# Side-chain changes at the interface of a nanobody and a nucleotidyltransferase domain

A phenylalanine on a helix is the most distinctive residue of the site examined here, on a polymerase beta nucleotidyltransferase domain-containing protein from Campylobacterota. The site also includes aliphatic and charged helical residues, a tyrosine, a methionine and a proline on strands, and a glutamate in a loop. Structures and outcomes alike are computed rather than measured, each effect coming from a comparison of how predicted interfaces score.

Target sequence: MINKNIIIQELKNIKPLYEKEGIILVGLFGSYAQDKQHQFSDIDIAYKMDYKKFSQKYKDGFSKLLRIDAIKNELTDRFKTRVDLVPDENKKLFDRLLYV

Starting nanobody: ELQLVESGGGLVQAGGSLTVSCAASGRTSSINTIGWSRQAPGKERELVAGINSGGSITYADSVKGRFTISRDNAKNTLYLQMNSLKPEDTAMYYCAADEIRRSPSGPIIQYFYWGQGTQVTVSG

Modelled complex:
Amino acid sequence: MINKNIIIQELKNIKPLYEKEGIILVGLFGSYAQDKQHQFSDIDIAYKMDYKKFSQKYKDGFSKLLRIDAIKNELTDRFKTRVDLVPDENKKLFDRLLYV
Amino acid sequence: ELQLVESGGGLVQAGGSLTVSCAASGRTSSINTIGWSRQAPGKERELVAGINSGGSITYADSVKGRFTISRDNAKNTLYLQMNSLKPEDTAMYYCAADEIRRSPSGPIIQYFYWGQGTQVTVSG
């Protein structure tokens, strides 16, 4: 069964790839970060957007929306478990965020 | 929080028409762009039609002339009128929107919202 340590290591490995387009993976939170996951639990990942950099390739809100959805699908395929991506506001409310 | 709920999907014969709706609730005044995407089995999700904050409308080439997007701001509802339907229009149709928040001295933060989808099936 995939666990938080495996998820964190894999996120660290791929982090530079998404940073090239302006998506900064910040960390893992939710049930997987707390070792409370079950078979239907989502992997919850916090991210930040470098708005200027991401906008260089994705000019409008729809193209950005489609790219964010595609990233969720890429991560879901990688982990074989549904991934949810959540914007990291500077006022963090994430319970037990594990940084990558 | 912004919530989006689609309805109106169903089974329709080729050449027929159908309207799907997206009811928006919550922070609806902060919507920047809103629109429709779709995903057919075995295919990637694609844009169908969208309305940006300036009111400009964009359609995918595959639906131009057949589909019409519209918005009723009093009801916070987005519509997609689909005419001359073809079997290749069969898909799960998703309402989607974004919201941009800017603090005076902070970064721009963009939020994305999707609905659960409504199934449209076009039989030949």
């Amino acid at each position: 069964m995939i666990n938080k340590n495996i998820i964190i290591q894999e996120l660290k490995n791929i982090k530079p790839l998404y940073e090239k387009e302006g998506i900064i993976l910040v960390g893992l939170f939710g049930s997987y970060a707390q070792d409370k996951q079950h078979q239907f639990s989502d992997i919850d990942i916090a991210y930040k957007m470098d708005y200027k950099k991401f906008s260089q390739k994705y000019k409008d809100g729809f193209s950005k929306l489609l790219r964010i959805d595609a990233i969720k699908n890429e991560l879901t395929d990688r982990f074989k478990t549904r991934v949810d991506l959540v914007p990291d506001e500077n006022k963090k409310l994430f319970d037990r965020l594990l940084y990558v | 929080e912004l919530q989006l709920v689609e309805s109106g999907g169903g089974l329709v014969q080729a050449g027929g028409s159908l309207t799907v709706s997206c009811a928006a609730s919550g922070r609806t005044s902060s919507i920047n762009t809103i629109g429709w995407s779709r995903q057919a089995p075995g295919k990637e999700r694609e844009l169908v039609a969208g309305i940006n904050s300036g009111g400009s409308i964009t359609y995918a080439d595959s639906v131009k002339g057949r589909f019409t997007i519209s918005r009723d701001n009093a009801k916070n509802t987005l519509y997609l009128q689909m005419n001359s339907l073809k079997p290749e229009d069969t898909a799960m149709y998703y309402c989607a929107a974004d919201e941009i928040r800017r603090s005076p001295s902070g970064p721009i933060i963009q939020y994305f919202y999707w609905g659960q989808g409504t199934q449209v099936t076009v039989s030949g």

Numbering is sequential along each chain and follows no antibody scheme. In the starting model, the binder's Thr33 in CDR1 and Leu47 in the framework rest on the target's Phe62. Also in the framework, Arg45 forms a salt bridge with target Asp69, and Trp114 lies against target Leu65, Ile68 and Asp69. CDR3 supplies the rest of the interface. Each variant is compared with the baseline, the best design up to that point.

## F112Y

With F112Y in CDR3, computed binding goes down sharply. The binder's Phe112 sits among target Met49, Lys64, Leu65 and Ile68, whereas the tyrosine variant cannot be placed on the target with confidence. Tyrosine adds only a hydroxyl, which suggests that this largely nonpolar pocket offers it either no room or no hydrogen-bond partner. Phe112 stays.

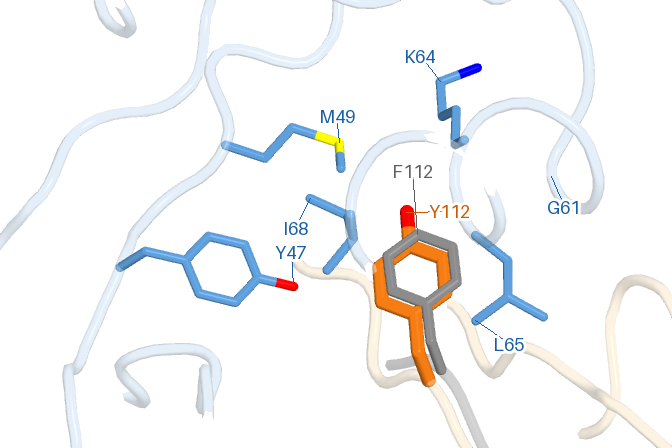
F112Y is shown among target Met49, Lys64, Leu65 and Ile68, with the old side chain in gray, the new one in orange and target residues in blue. Throughout, dashed lines are the polar contacts of just the one model drawn; a bond that most other predictions lack is treated as absent in the text.

## R101K

The CDR3 variant R101K is a poorer predicted binder and is set aside. Arg101 forms a salt bridge with target Glu89, and with lysine there is no reliable pose to inspect. Since the charge is conserved, arginine's longer reach or its broader hydrogen-bonding group may be what matters.

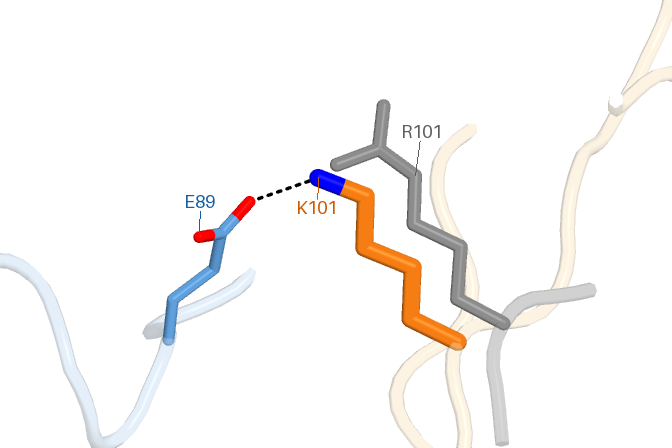
R101K is shown beside target Glu89.

## P107A

P107A, also in CDR3, leaves computed binding about where it was. Neither proline nor alanine keeps a steady contact with the target. Elsewhere, binder Thr33 gains target Gly61 while binder Trp114 loses target Ile68. The proline ring seems dispensable here, but the change brings no advantage and is not kept.

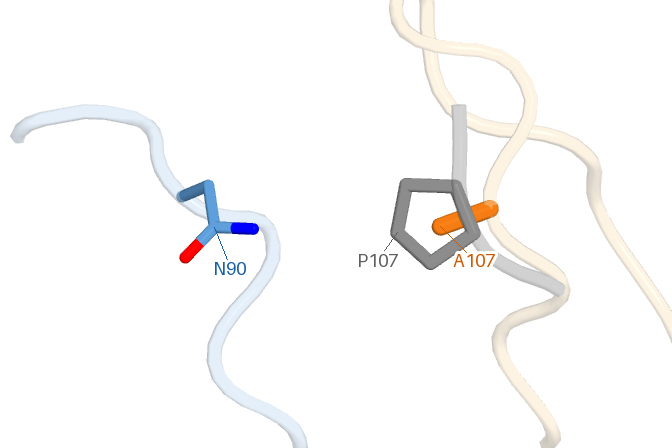
P107A is shown with target Asn90.

## Q110P

Q110P is superior by the score and becomes the baseline. Glutamine at this CDR3 position lies against target Met49; proline keeps that contact and adds target Tyr51, although binder Trp114 loses target Ile68. Proline rings often stack well on aromatic side chains, and their restricted backbone can steady a loop. Either property could contribute.

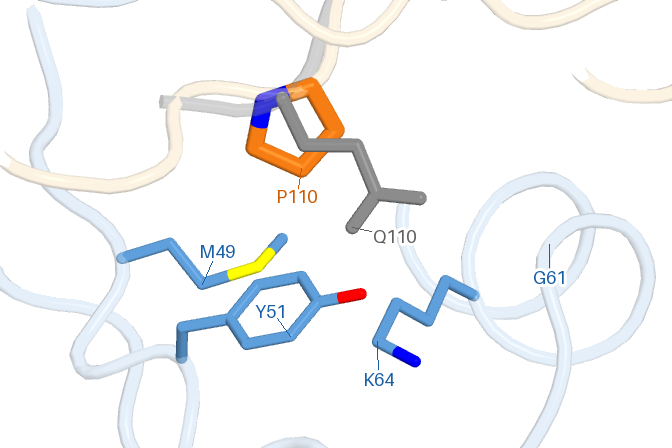
Q110P is shown with target Met49, Tyr51, Gly61 and Lys64.

## I108V

Shortening a CDR3 side chain with I108V makes no appreciable difference to the score. Valine meets target Tyr51 just as isoleucine does, so the extra carbon appears unnecessary for this contact. The baseline retains Ile108.

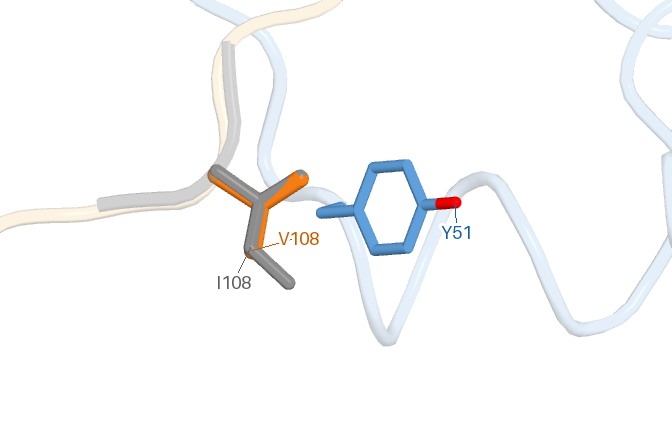
I108V is shown against target Tyr51.

## I109F

Computed binding goes down with I109F. In the baseline, Ile109 of CDR3 touches target Pro87 and Glu89, whereas phenylalanine trades Pro87 for Asp88. The larger ring thus leaves a nonpolar partner and lies against acidic residues, plausibly a less suitable setting. The change is dropped.

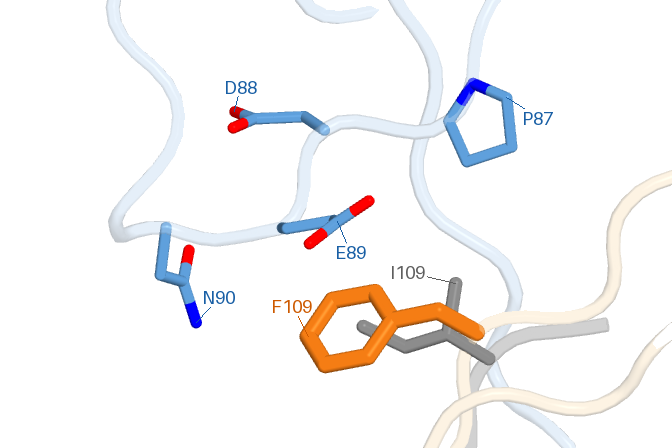
I109F is shown along target Pro87, Asp88, Glu89 and Asn90.

## A96V/I109R

The double CDR3 change A96V/I109R gives a far poorer predicted binder and is not carried forward. Beforehand, Ala96 contacts target Leu65 and Ile109 contacts target Pro87 and Glu89; afterward, the model finds no dependable arrangement of the complex. Arginine might have been expected to pair with Glu89, but no benefit is apparent. Branched valine may crowd Leu65, or arginine may disturb the loop's packing, and this variant cannot separate the two.

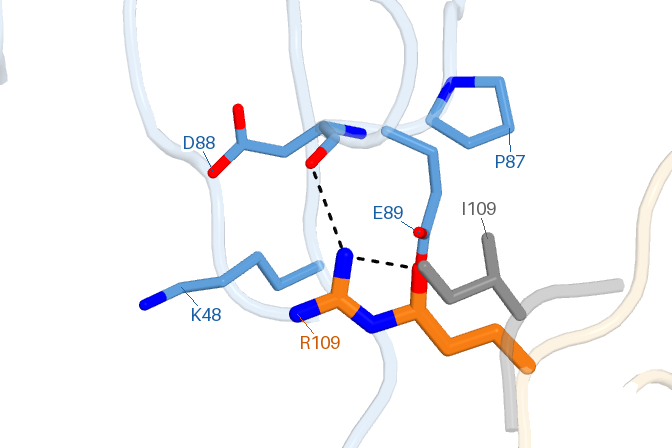
I109R is shown with target Lys48, Pro87, Asp88 and Glu89.

## G35W

G35W, in CDR1, is markedly inferior by the score. Gly35 only grazes target Phe62, and the position of the tryptophan variant on the target is uncertain. A glycine beside an aromatic ring can look like a gap to fill, but binder Thr33 and Leu47 already rest on that ring, and an indole probably exceeds the available space. Glycine is retained.

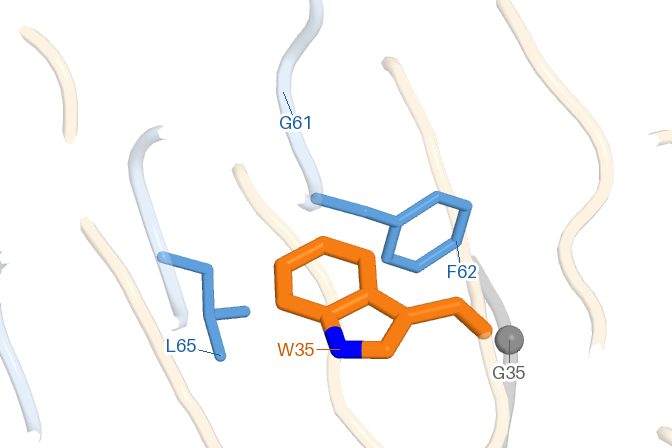
The G35W variant is laid onto the earlier design's pose, beside target Gly61, Phe62 and Leu65.

## Y111T

Y111T sends computed binding down steeply. Tyr111 of CDR3 lies against target Pro87 and Glu89 and hydrogen-bonds to the latter, while the threonine variant yields no trustworthy pose. Threonine also carries a hydroxyl, but it is presumably too short to reach the glutamate and has no ring to cover the proline. The tyrosine stays.

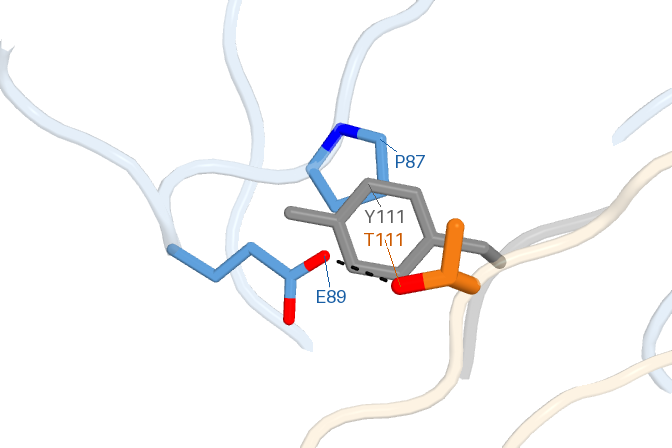
Y111T is shown with target Pro87 and Glu89.

## D98L/P104G

Together, the CDR3 changes D98L/P104G make a better predicted binder, and both enter the baseline. Asp98 hardly reaches target Gly61, whereas leucine settles against Gly61 and Leu65. Position 104 has no lasting contact as either proline or glycine. Elsewhere, binder Thr33 gains target Gly61, binder Ile100 gains target Tyr51, and binder Arg45 loses target Leu66.

Replacing a carboxylate with a hydrocarbon beside a nonpolar helix face is an attractive explanation. However, glycine could also let the loop rearrange, and neither change is tested alone, so the gain belongs to the pair.

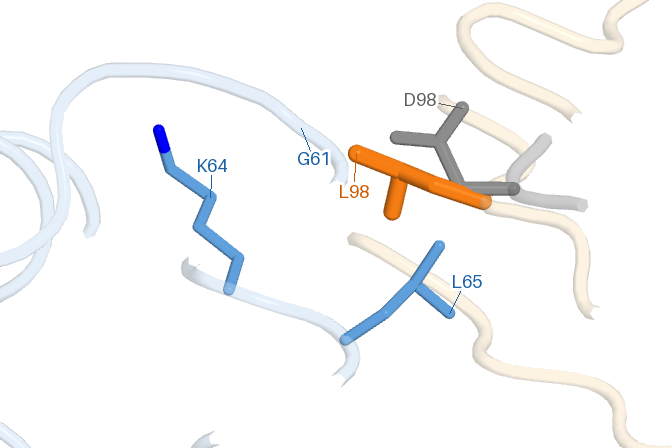
D98L is shown with target Gly61, Lys64 and Leu65.

## P110I

By the score, P110I is inferior to the baseline. Isoleucine keeps proline's contacts with target Met49 and Tyr51 and adds target Lys64, which binder Leu98 now touches too. Binder Ile100, however, loses Tyr51. Nonpolar contact at position 110 is therefore apparently not enough, and proline, which is retained, may help by shaping CDR3.

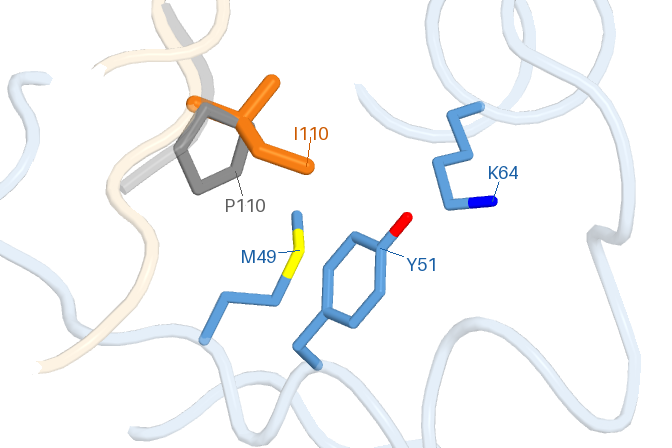
P110I is shown with target Met49, Tyr51 and Lys64.

## P107E

With P107E, computed binding goes up, and the change is carried forward. Pro107 just brushes target Asn90, and glutamate holds no steady contact, so the contacts do not explain the result. Alanine was neutral here on an earlier baseline, which hints at some property of glutamate beyond the mere removal of proline.

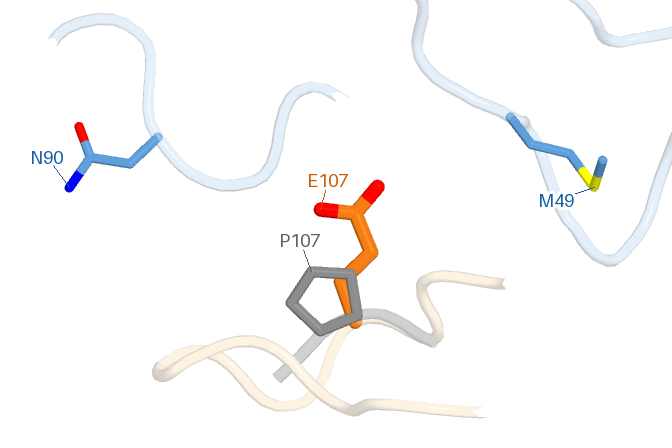
P107E is shown with target Met49 and Asn90.

## S30N

The CDR1 variant S30N scores about level with the baseline and is not adopted. Neither serine nor asparagine engages the target consistently, and an exchange of small polar residues away from the interface would be expected to matter little.

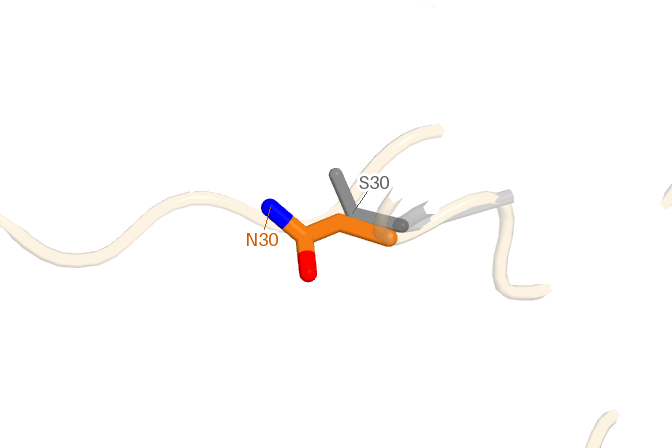
S30N is shown with no target residue close enough to be drawn.

## S29D

S29D likewise leaves computed binding essentially unchanged. This CDR1 position has no stable contact before or after, so the added negative charge is probably too distant to affect the interface. Ser29 remains.

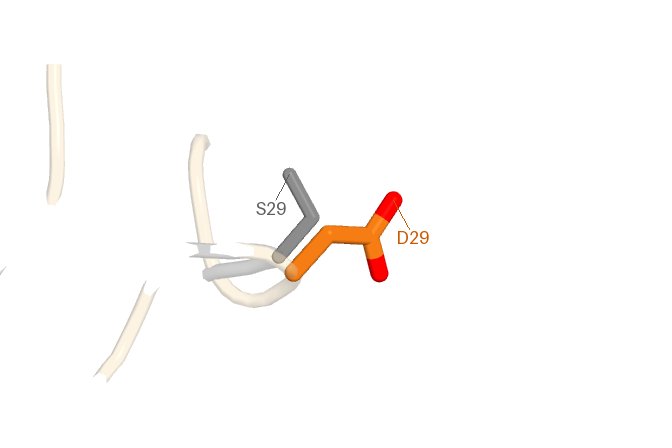
S29D is shown without target residues, none being near enough to draw.

## I108L/P110A

I108L/P110A is a poorer predicted binder, and neither CDR3 change is kept. Leucine still meets target Tyr51, and alanine still meets target Met49 and Tyr51; the contact lost is between binder Trp114 and target Ile68. A looser loop without proline would agree with the P110I result, but the altered branching at position 108 may also contribute.

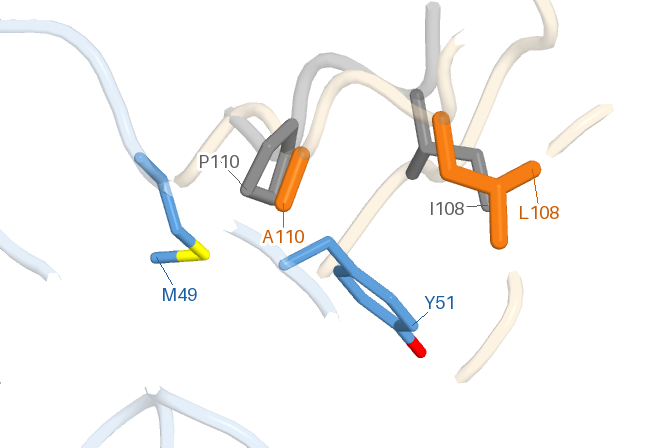
I108L/P110A is shown with target Met49 and Tyr51.

## I109D

Computed binding goes down a long way with I109D, which is discarded. Isoleucine rests against target Glu89, whereas aspartate puts a negative charge close to that carboxylate. Binder Arg45 also comes near the like-charged target Lys72. Repulsion is a likely cause, although the decline with uncharged phenylalanine suggests that shape matters at position 109 as well.

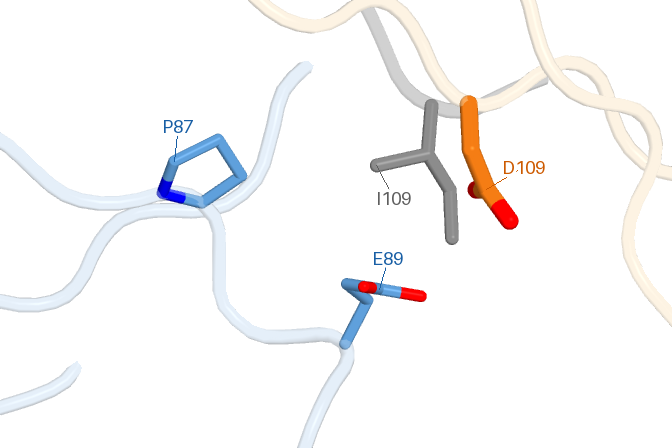
I109D is shown with target Pro87 and Glu89.

## A96F

A96F proves far inferior by the score. Alanine touches target Leu65, and phenylalanine reaches both Leu65 and Phe62, while binder Glu107 gains a hydrogen bond to target Asn90. These added contacts do not account for the loss. One inference, compatible with the valine-containing variant, is that bulk at the base of CDR3 prevents the binder from seating closely on the helix. Ala96 is kept.

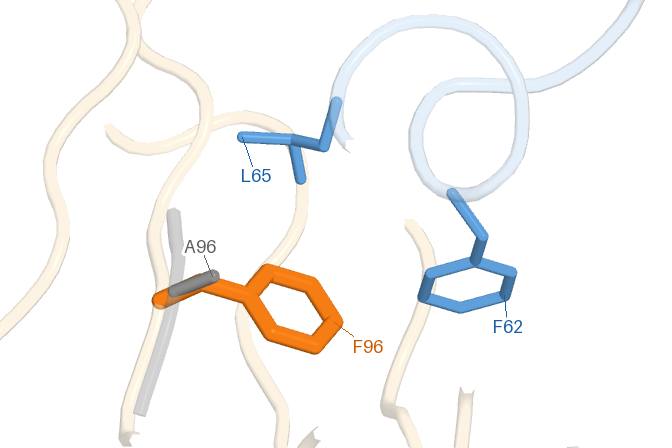
A96F is shown with target Phe62 and Leu65.

## D98L/P104G/P107E/Q110P

The best design overall carries D98L/P104G/P107E/Q110P, all in CDR3. It is a far better predicted binder than the starting nanobody, and its interface is modelled with confidence.

Final sequence: ELQLVESGGGLVQAGGSLTVSCAASGRTSSINTIGWSRQAPGKERELVAGINSGGSITYADSVKGRFTISRDNAKNTLYLQMNSLKPEDTAMYYCAALEIRRSGSGEIIPYFYWGQGTQVTVSG

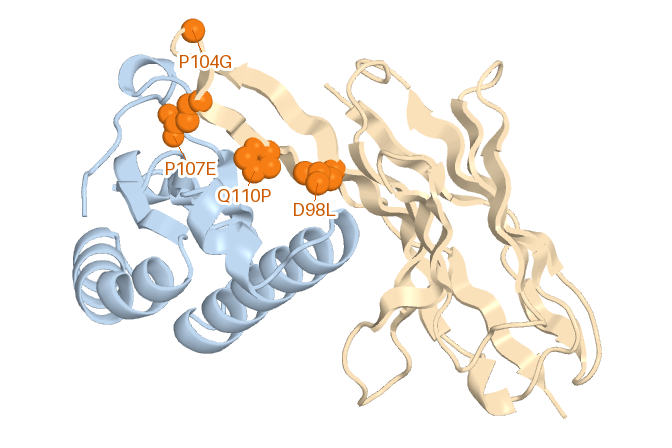
The whole final complex is shown with the target in pale blue, the binder in pale orange and the side chains that differ from the start as orange spheres.

## What the predictions favor

On the target's helical face, the predictions favor closely fitted nonpolar side chains. The binder's Phe112 sits among target Met49, Lys64, Leu65 and Ile68, and its Ala96, Leu98 and Trp114 share the cover of Leu65. Leu98 is supported only in combination with Gly104. Binder Thr33 and Leu47 flank target Phe62, and binder Arg45 pairs with target Asp69, although no variant tests these positions.

Around target Tyr51, the preferred binder has proline at 110, accompanied by Ile100 and either isoleucine or valine at 108. Around target Glu89, it has arginine at 101 for the salt bridge, tyrosine at 111 for packing and a hydrogen bond, and isoleucine at 109. Glutamate is favored at binder position 107 for reasons the contacts leave open, while positions 29 and 30 tolerate the polar changes tried.

The predictions argue against large side chains at binder positions 35 and 96, an added hydroxyl at 112, shorter replacements at 101 and 111, the loss of proline at 110, and an acidic or aromatic residue at 109. They appear to reward fit over sheer contact, since a larger side chain can touch more of this target and still lower computed binding.